An antibody Fv against an enterococcal transposase

The target is an IS3/IS911 family transposase from Enterococcaceae, possibly just one domain of it. The site is a largely helical surface with a short stretch of loop.

Target sequence: MTQRYNQETRELVLQLNEQGQSVPSLAREYGISEATIYNWKKEYTPDEETGKSQADLRQMEKEMHRLRQENDILKKAITIFTKE

Starting Fv: VH: DVQLQESGPSLVKPSQTLSLTCSVTGDSFSSDSWSWIRKFPGNRLEYMGFVSYNGSTYYNPSLKSRISITRDTSKNQYYLDLNSVTTEDTATYYCANLRLDYWGQGTLVTVSA VL: DIVLTQSPATLSVTPGNSVSLSCRASQSISKNLHWYQQKSHESPRLLIKYTSELQSGIPSRFSGSGSGTDFTLSINSVETEDFGMYFCQQDKFNPFTFGGGTKLEIK

Co-folded model of the target and the binder:
């Protein structure tokens, strides 16, 4: 409830930091804690090898979970159907 | 208030690794970010880098891949390792917080054969 | 890297007189310019943050002004304890950079 940021603000701040602006400067300019910016960097910076961020991995895990649930529902439906 | 104190060898041979420790007292170490700065003969100051409260690091590109800054929150210490030193790395080394409002006393490190 | 150019390199002054020290940045750093004093055998001491914010415990004879690329540290009625080195430092862009310093010495 205390945060007023959105995805656009986060993306802008991280882009400016990647381009060379310091975290203390961005924190002061945008009224965002340095801790929040460092947490954003950790969560949204792509891994050099995979190209995926922690946020990307969480989204992929969420989608995998959804697909597993759908597969389980289909398996149960097949079982019911084959019992006649 | 925060107090910082550098420690380590005062003489290092060329090609070796310069290793320094900063001990931090007076505030929560784990909730802050910590820097290394050095002052060369002739009064030139160079910001070397920092380790953040969550372990992320930033290193001055001028040091390339020679620098490593690490921390140990259980000891309230953070460390500088500078690899493959030359006489050009002779300087007074300071630890400080990220905002550079608290500084250690500084320690002179001479790189000489 | 942002280059901070301090002038003059050396400033000789008789105690009681006022002085101004210049710091110029190679590109705009907004107000992200800070001033430090360093006396012999001491660590740097923060005087002014963000161009003009005088730090606690720093005498009011120190003041700062400027914006963008041109910044000034002013010392009104210099006292004998003010002699030493003065550095400007920017933190808008990584890496943080320092000026080359101005030595304030007795005339």
């Amino acid at each position: 409830m205390t945060q007023r940021y959105n995805q656009e603000t986060r993306e802008l701040v991280l882009q400016l930091n990647e381009q060379g602006q310091s975290v203390p400067s961005l924190a002061r300019e945008y009224g965002i804690s340095e801790a929040t910016i460092y947490n954003w960097k950790k969560e949204y910076t792509p891994d050099e090898e995979t190209g995926k961020s922690q946020a990307d991995l969480r989204q992929m895990e969420k989608e995998m979970h959804r697909l597993r649930q759908e597969n389980d529902i289909l398996k149960k439906a097949i079982t019911i159907f084959t019992k006649e | 208030d925060v107090q910082l104190q550098e420690s380590g060898p005062s003489l290092v041979k060329p090609s070796q690794t310069l290793s320094l420790t900063c001990s931090v007292t007076g505030d929560s170490f784990s909730s802050d970010s910590w820097s290394w700065i050095r002052k060369f003969p002739g009064n030139r100051l160079e910001y070397m880098g920092f380790v953040s409260y969550n372990g992320s690091t930033y290193y001055n590109p001028s040091l390339k891949s020679r620098i490593s800054i690490t921390r140990d929150t259980s000891k309230n210490q953070y460390y500088l390792d500078l690899n493959s030193v030359t006489t050009e790395d002779t300087a007074t080394y300071y630890c400080a917080n990220l905002r550079l409002d608290y500084w250690g006393q500084g320690t002179l490190v001479t790189v000489s054969a | 890297d942002i280059v901070l150019t301090q002038s003059p390199a050396t400033l000789s002054v008789t105690p009681g007189n006022s002085v101004s020290l210049s710091c110029r940045a190679s590109q705009s750093i907004s107000k992200n310019l800070h001033w430090y004093q360093q006396k012999s055998h001491e660590s740097p001491r923060l005087l002014i943050k963000y161009t003009s914010e005088l730090q606690s415990g720093i005498p009011s004879r120190f003041s700062g002004s400027g914006s963008g690329t041109d910044f000034t540290l002013s010392i009104n009625s210099v006292e004998t304890e003010d002699f030493g080195m003065y550095f400007c430092q920017q933190d808008k862009f990584n890496p943080f950079t320092f000026g080359g310093g101005t030595k304030l010495e007795i005339k």

H: marks the binder's heavy chain and L: its light chain, each numbered sequentially; unprefixed residues belong to the target. The site comprises the G20–S22 loop and helical residues including N17, P24, S25, R28, E29, E34, Y38, N39, K41 and K42. All structures and binding outcomes here come from computation, not measurement.

The first round makes H:S56L in CDR-H2, which is predicted to bind far worse than the start. The serine has no steady target contact, and with leucine the Fv has no reliable placement. Perhaps the extra bulk doesn't fit this version of the loop. The start remains the running best.

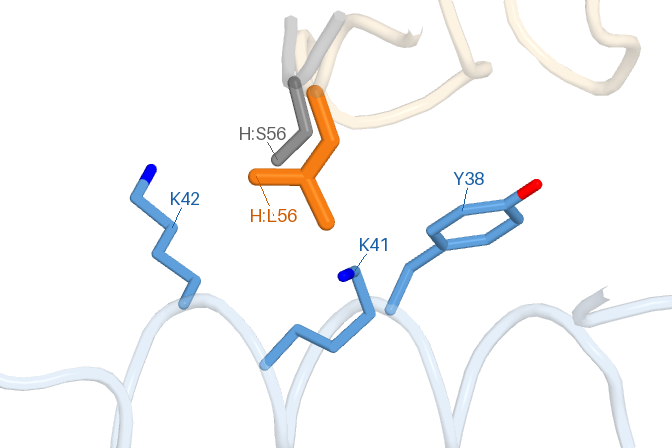
H:S56L overlaid on the earlier pose near Y38, K41 and K42, with the old side chain gray, the new one orange and target residues blue. In every panel, a dashed line is a polar contact in that particular model; some don't hold up in repeat predictions, and the text doesn't count them.

Next, L:N32Y in CDR-L1 is predicted to be very harmful and is dropped. The asparagine hydrogen bonds to S25, whereas the tyrosine variant cannot be placed with confidence. A large ring may crowd a spot suited to a small polar group.

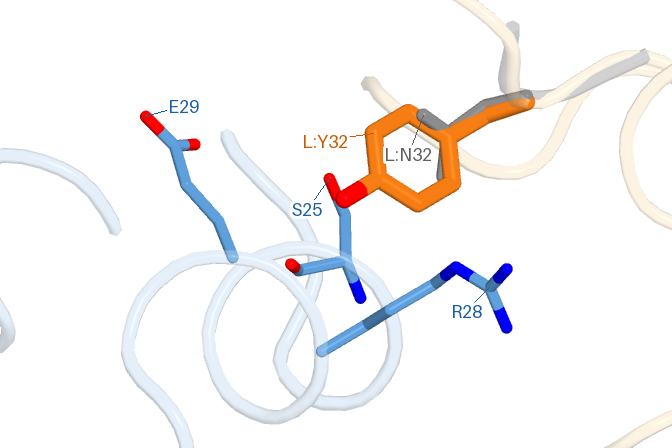
L:N32Y overlaid on the earlier pose, with S25, R28 and E29.

With H:Y53D in CDR-H2, the Fv is predicted to bind better, and this becomes the running best. The tyrosine lies against A35 and Y38 and hydrogen bonds to N39 and the A35 backbone; aspartate holds no steady contact. The contacts don't explain the gain, though a shorter side chain might let the loop settle more comfortably.

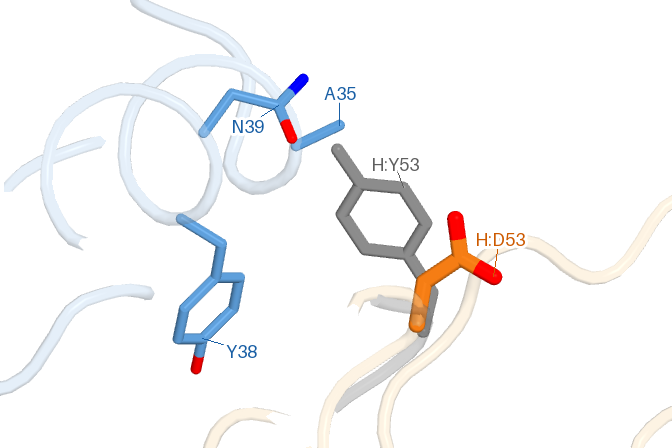
H:Y53D beside A35, Y38 and N39.

In CDR-L3, L:F93H is predicted to bind much worse and is set aside. Phenylalanine rests against Q21, while histidine leaves the binding position uncertain. The smaller, more polar ring may cover the glutamine less well.

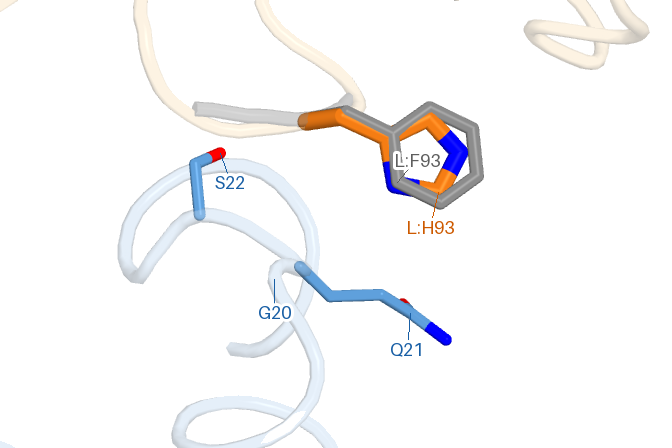
L:F93H with G20, Q21 and S22.

Further along that loop, L:F96I is predicted to be strongly harmful. The ring sits on S22 and P24, and isoleucine keeps neither contact. Elsewhere, the H:N54 backbone gains a hydrogen bond to K42 and L:K92 forms a salt bridge with E29, evidently without compensating. Phenylalanine stays.

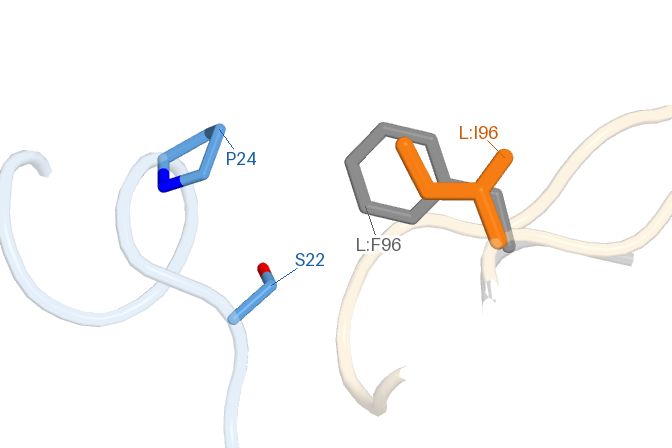
L:F96I beside S22 and P24.

L:F96A is predicted to bind far worse and is discarded too. Alanine also loses S22 and P24, and the L:N32 hydrogen bond to S25 goes as well. Aromatic faces pack well against proline, which suggests why neither aliphatic replacement serves.

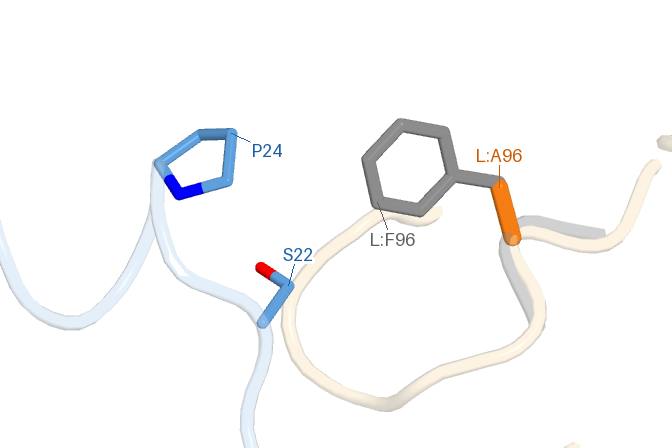
L:F96A beside S22 and P24.

The following round, L:F93N, is predicted to be harmful and is not kept. Asparagine contacts G20 instead of Q21; L:K92 gains the E29 salt bridge, while L:N32 lets go of S25. Taken with the histidine result, this suggests Q21 is best covered by a broad nonpolar face.

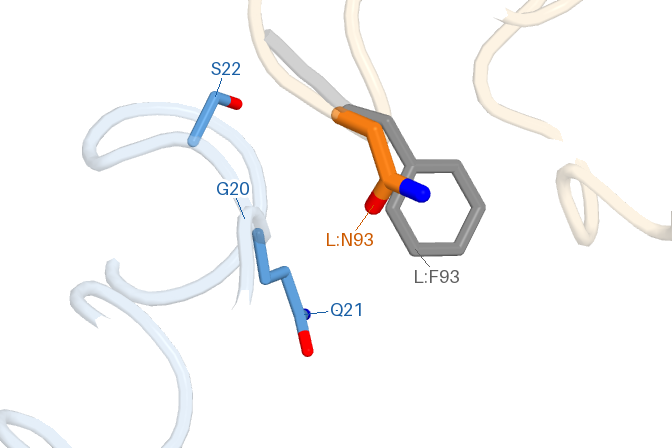
L:F93N with G20, Q21 and S22.

The combination H:S52G/L:K92R/L:F93H is predicted to bind far worse and is rejected. Beforehand, H:S52 lies against Y38, L:K92 hydrogen bonds backbone to backbone with S22, and L:F93 covers Q21; afterwards no dependable pose emerges. L:F93H alone carried a large penalty, so the other changes cannot be judged.

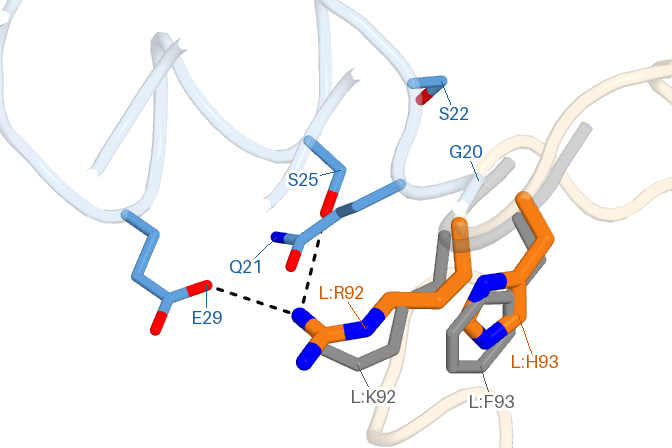
L:K92R and L:F93H with G20, Q21, S22, S25 and E29.

H:S56L, now on the design carrying H:D53, is predicted to be helpful and joins the running best. Where serine had no steady contact, leucine nestles against Y38, K41 and K42, plausibly using the ring and the lysines' hydrocarbon stems. The H:N54 backbone gains a hydrogen bond to K42, though L:N32 loses S25. Only H:Y53D distinguishes this from the first round, so the leucine's value appears to depend on that neighbor.

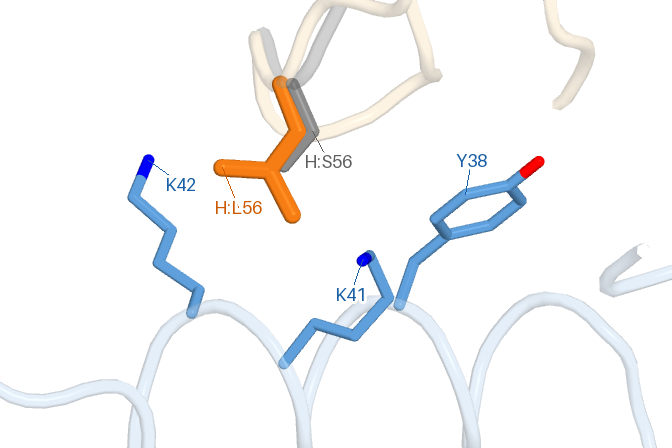
H:S56L with Y38, K41 and K42.

For L:K92S the prediction is much worse binding, and lysine stays. Its backbone bonds to that of S22, which serine could do in principle, yet the variant finds no convincing pose. The lysine may help shape the loop or attract nearby E29, but the contacts don't settle this.

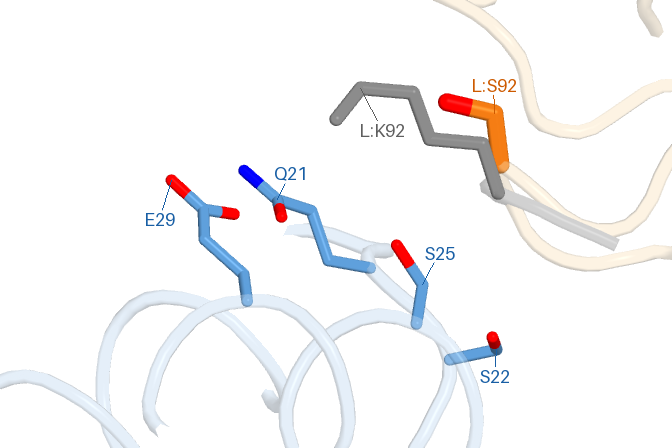
L:K92S overlaid on the earlier pose, with Q21, S22, S25 and E29.

Changing all three heavy-chain loops, H:S33K/H:S52V/H:L98W is predicted to be very harmful and is dropped. In the running best, H:S33 grazes Y38, H:S52 lies against it, and H:L98 contacts both P24 and Y38. The variant cannot be placed reliably. Every replacement is larger, so crowding around Y38 is plausible, though no single change can be blamed.

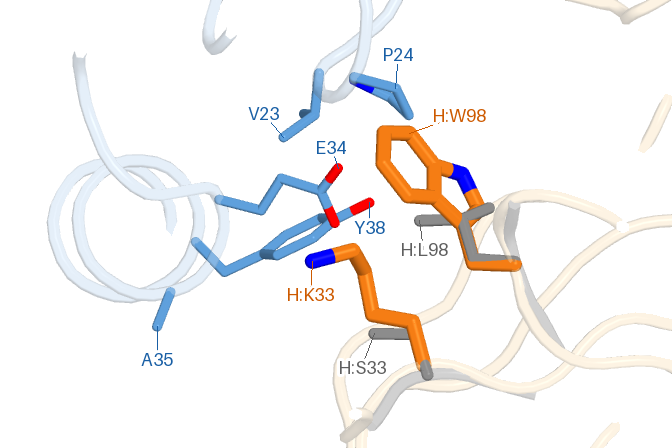
H:L98W and H:S33K overlaid on the earlier pose, with V23, P24, E34, A35 and Y38.

H:L98V in CDR-H3 is predicted to be harmless, binding about the same, and the running best keeps leucine. Valine gives up P24 and Y38 and only brushes E34. The leucine's packing therefore seems less important than it looks.

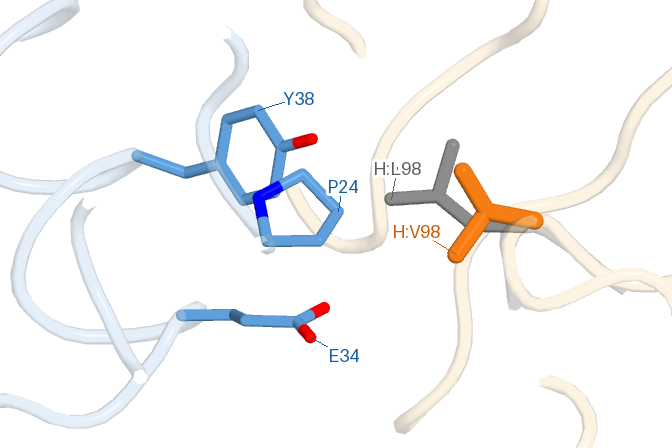
H:L98V with P24, E34 and Y38.

Together, H:D53Y/L:Y50G/L:F96D are predicted to bind worse and are not adopted. The Fv sits differently: the restored tyrosine meets N39 where aspartate skimmed A35 and Y38, glycine in CDR-L2 loses the packing on R28, and L:D96 trades contact with S22 for a salt bridge to K42. That bridge belongs to another pose, and the loss cannot be divided among the changes.

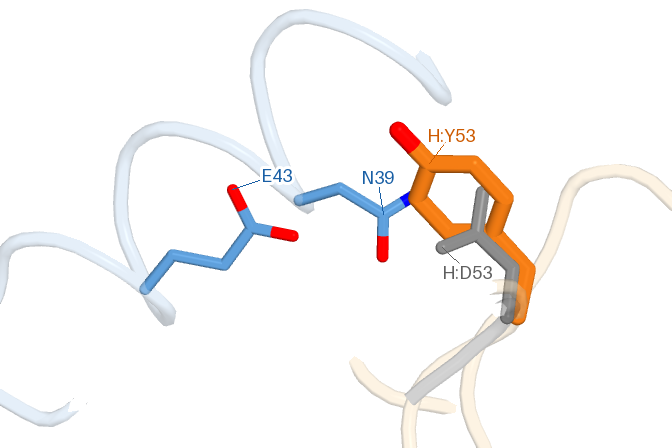
H:D53Y with N39 and E43, the old binder superimposed on the new pose.

Back in CDR-H2, H:N54K is predicted to be severely harmful, so asparagine stays. It fits against Y38 and K42, hydrogen bonds to N39 and the Y38 backbone, and bonds through its own backbone to K42. With lysine, no trustworthy pose remains. A long cation probably cannot reproduce that compact network and may be repelled by K42.

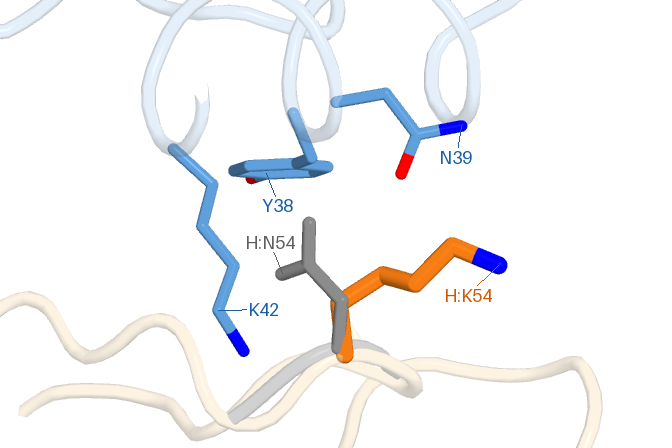
H:N54K overlaid on the earlier pose, with Y38, N39 and K42.

The set H:F50P/H:R99H/L:N94E is predicted to bind better and becomes the running best. Proline in CDR-H2 abandons the phenylalanine's contact with Y38. Histidine in CDR-H3 replaces the arginine's salt bridge to E34 with a hydrogen bond and packing. Glutamate in CDR-L3 keeps the backbone bond to G20 and the contact with S22, and its longer reach adds a hydrogen bond to N17. That addition is chemically sensible, but the gain belongs to the set as a whole.

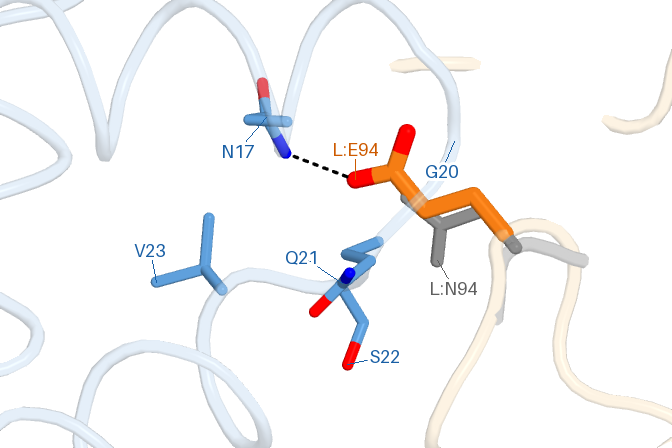
L:N94E with N17, G20, Q21, S22 and V23.

H:S52G/H:L98D/L:F96V is predicted to bind far worse and is discarded. The original residues touch Y38 (H:S52), P24 and Y38 (H:L98), and P24 (L:F96); the variant has no well-defined placement. Losing the ring while putting an acid near E34 could explain this, but the effects are not separable.

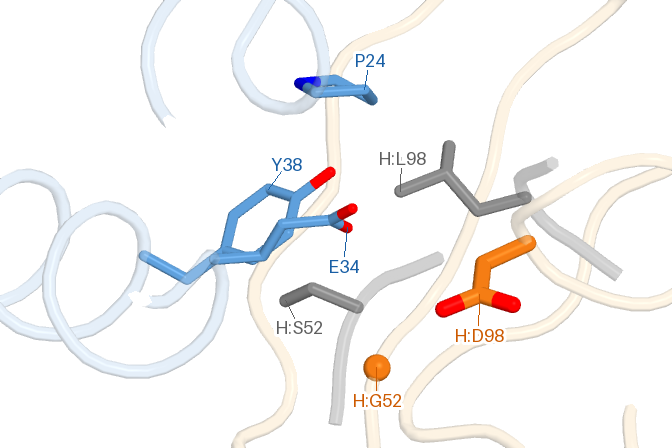
H:L98D and H:S52G with P24, E34 and Y38.

On its own, L:F96T is predicted to be harmful and is not carried forward. Threonine loses P24, H:L98 comes off Y38, and L:E94 loses N17, although L:N32 regains S25. The ring may thus help seat the surrounding loops as well as cover the proline.

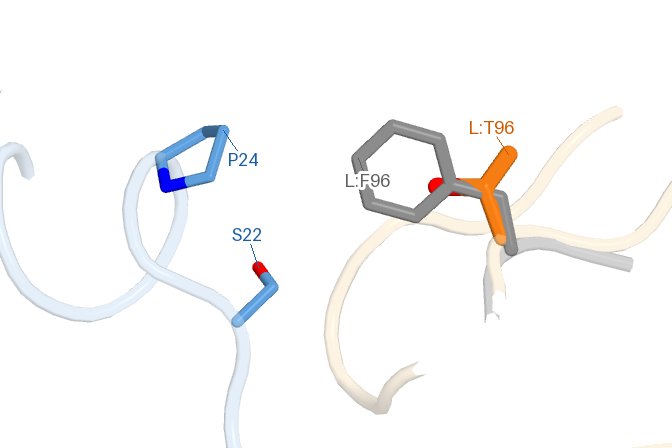
L:F96T beside S22 and P24.

The overall best carries H:F50P/H:Y53D/H:S56L/H:R99H/L:N94E. It is predicted to bind far better than the start, with moderate confidence in the modelled interface.

Final Fv: VH: DVQLQESGPSLVKPSQTLSLTCSVTGDSFSSDSWSWIRKFPGNRLEYMGPVSDNGLTYYNPSLKSRISITRDTSKNQYYLDLNSVTTEDTATYYCANLHLDYWGQGTLVTVSA VL: DIVLTQSPATLSVTPGNSVSLSCRASQSISKNLHWYQQKSHESPRLLIKYTSELQSGIPSRFSGSGSGTDFTLSINSVETEDFGMYFCQQDKFEPFTFGGGTKLEIK

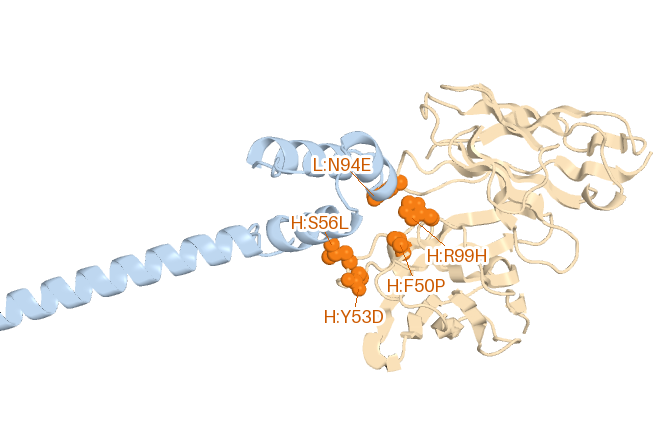
The final complex, target pale blue and binder pale orange, with side chains that differ from the start as orange spheres.

Against this target, the predictions favor a CDR-L3 that hydrogen bonds along the G20–S22 loop through the backbones of L:D91, L:K92 and L:E94, with phenylalanine at L:93 over Q21 and at L:96 against P24. Lysine is preferred to serine at L:92. Around Y38, N39 and K42, they favor the compact amide of H:N54 and a hydrophobic leucine at H:56, the latter with aspartate rather than tyrosine at H:53. H:S52 also lies against Y38, but was never changed alone.

At H:98, leucine or valine will do. H:H99 against E34 and L:E94 reaching N17 are supported only as a group with H:P50. R28 is met by the L:Y50 ring and an L:E53 salt bridge, neither tested in isolation, and H:D32 remains close to the like-charged E34, a possible repulsion left unexplored.

The predictions argue against replacing either CDR-L3 phenylalanine with a smaller or more polar residue, putting tyrosine at L:32, or placing lysine at H:54. They also caution against assuming that a new salt bridge is a gain, or that a change behaves the same once its neighbor differs.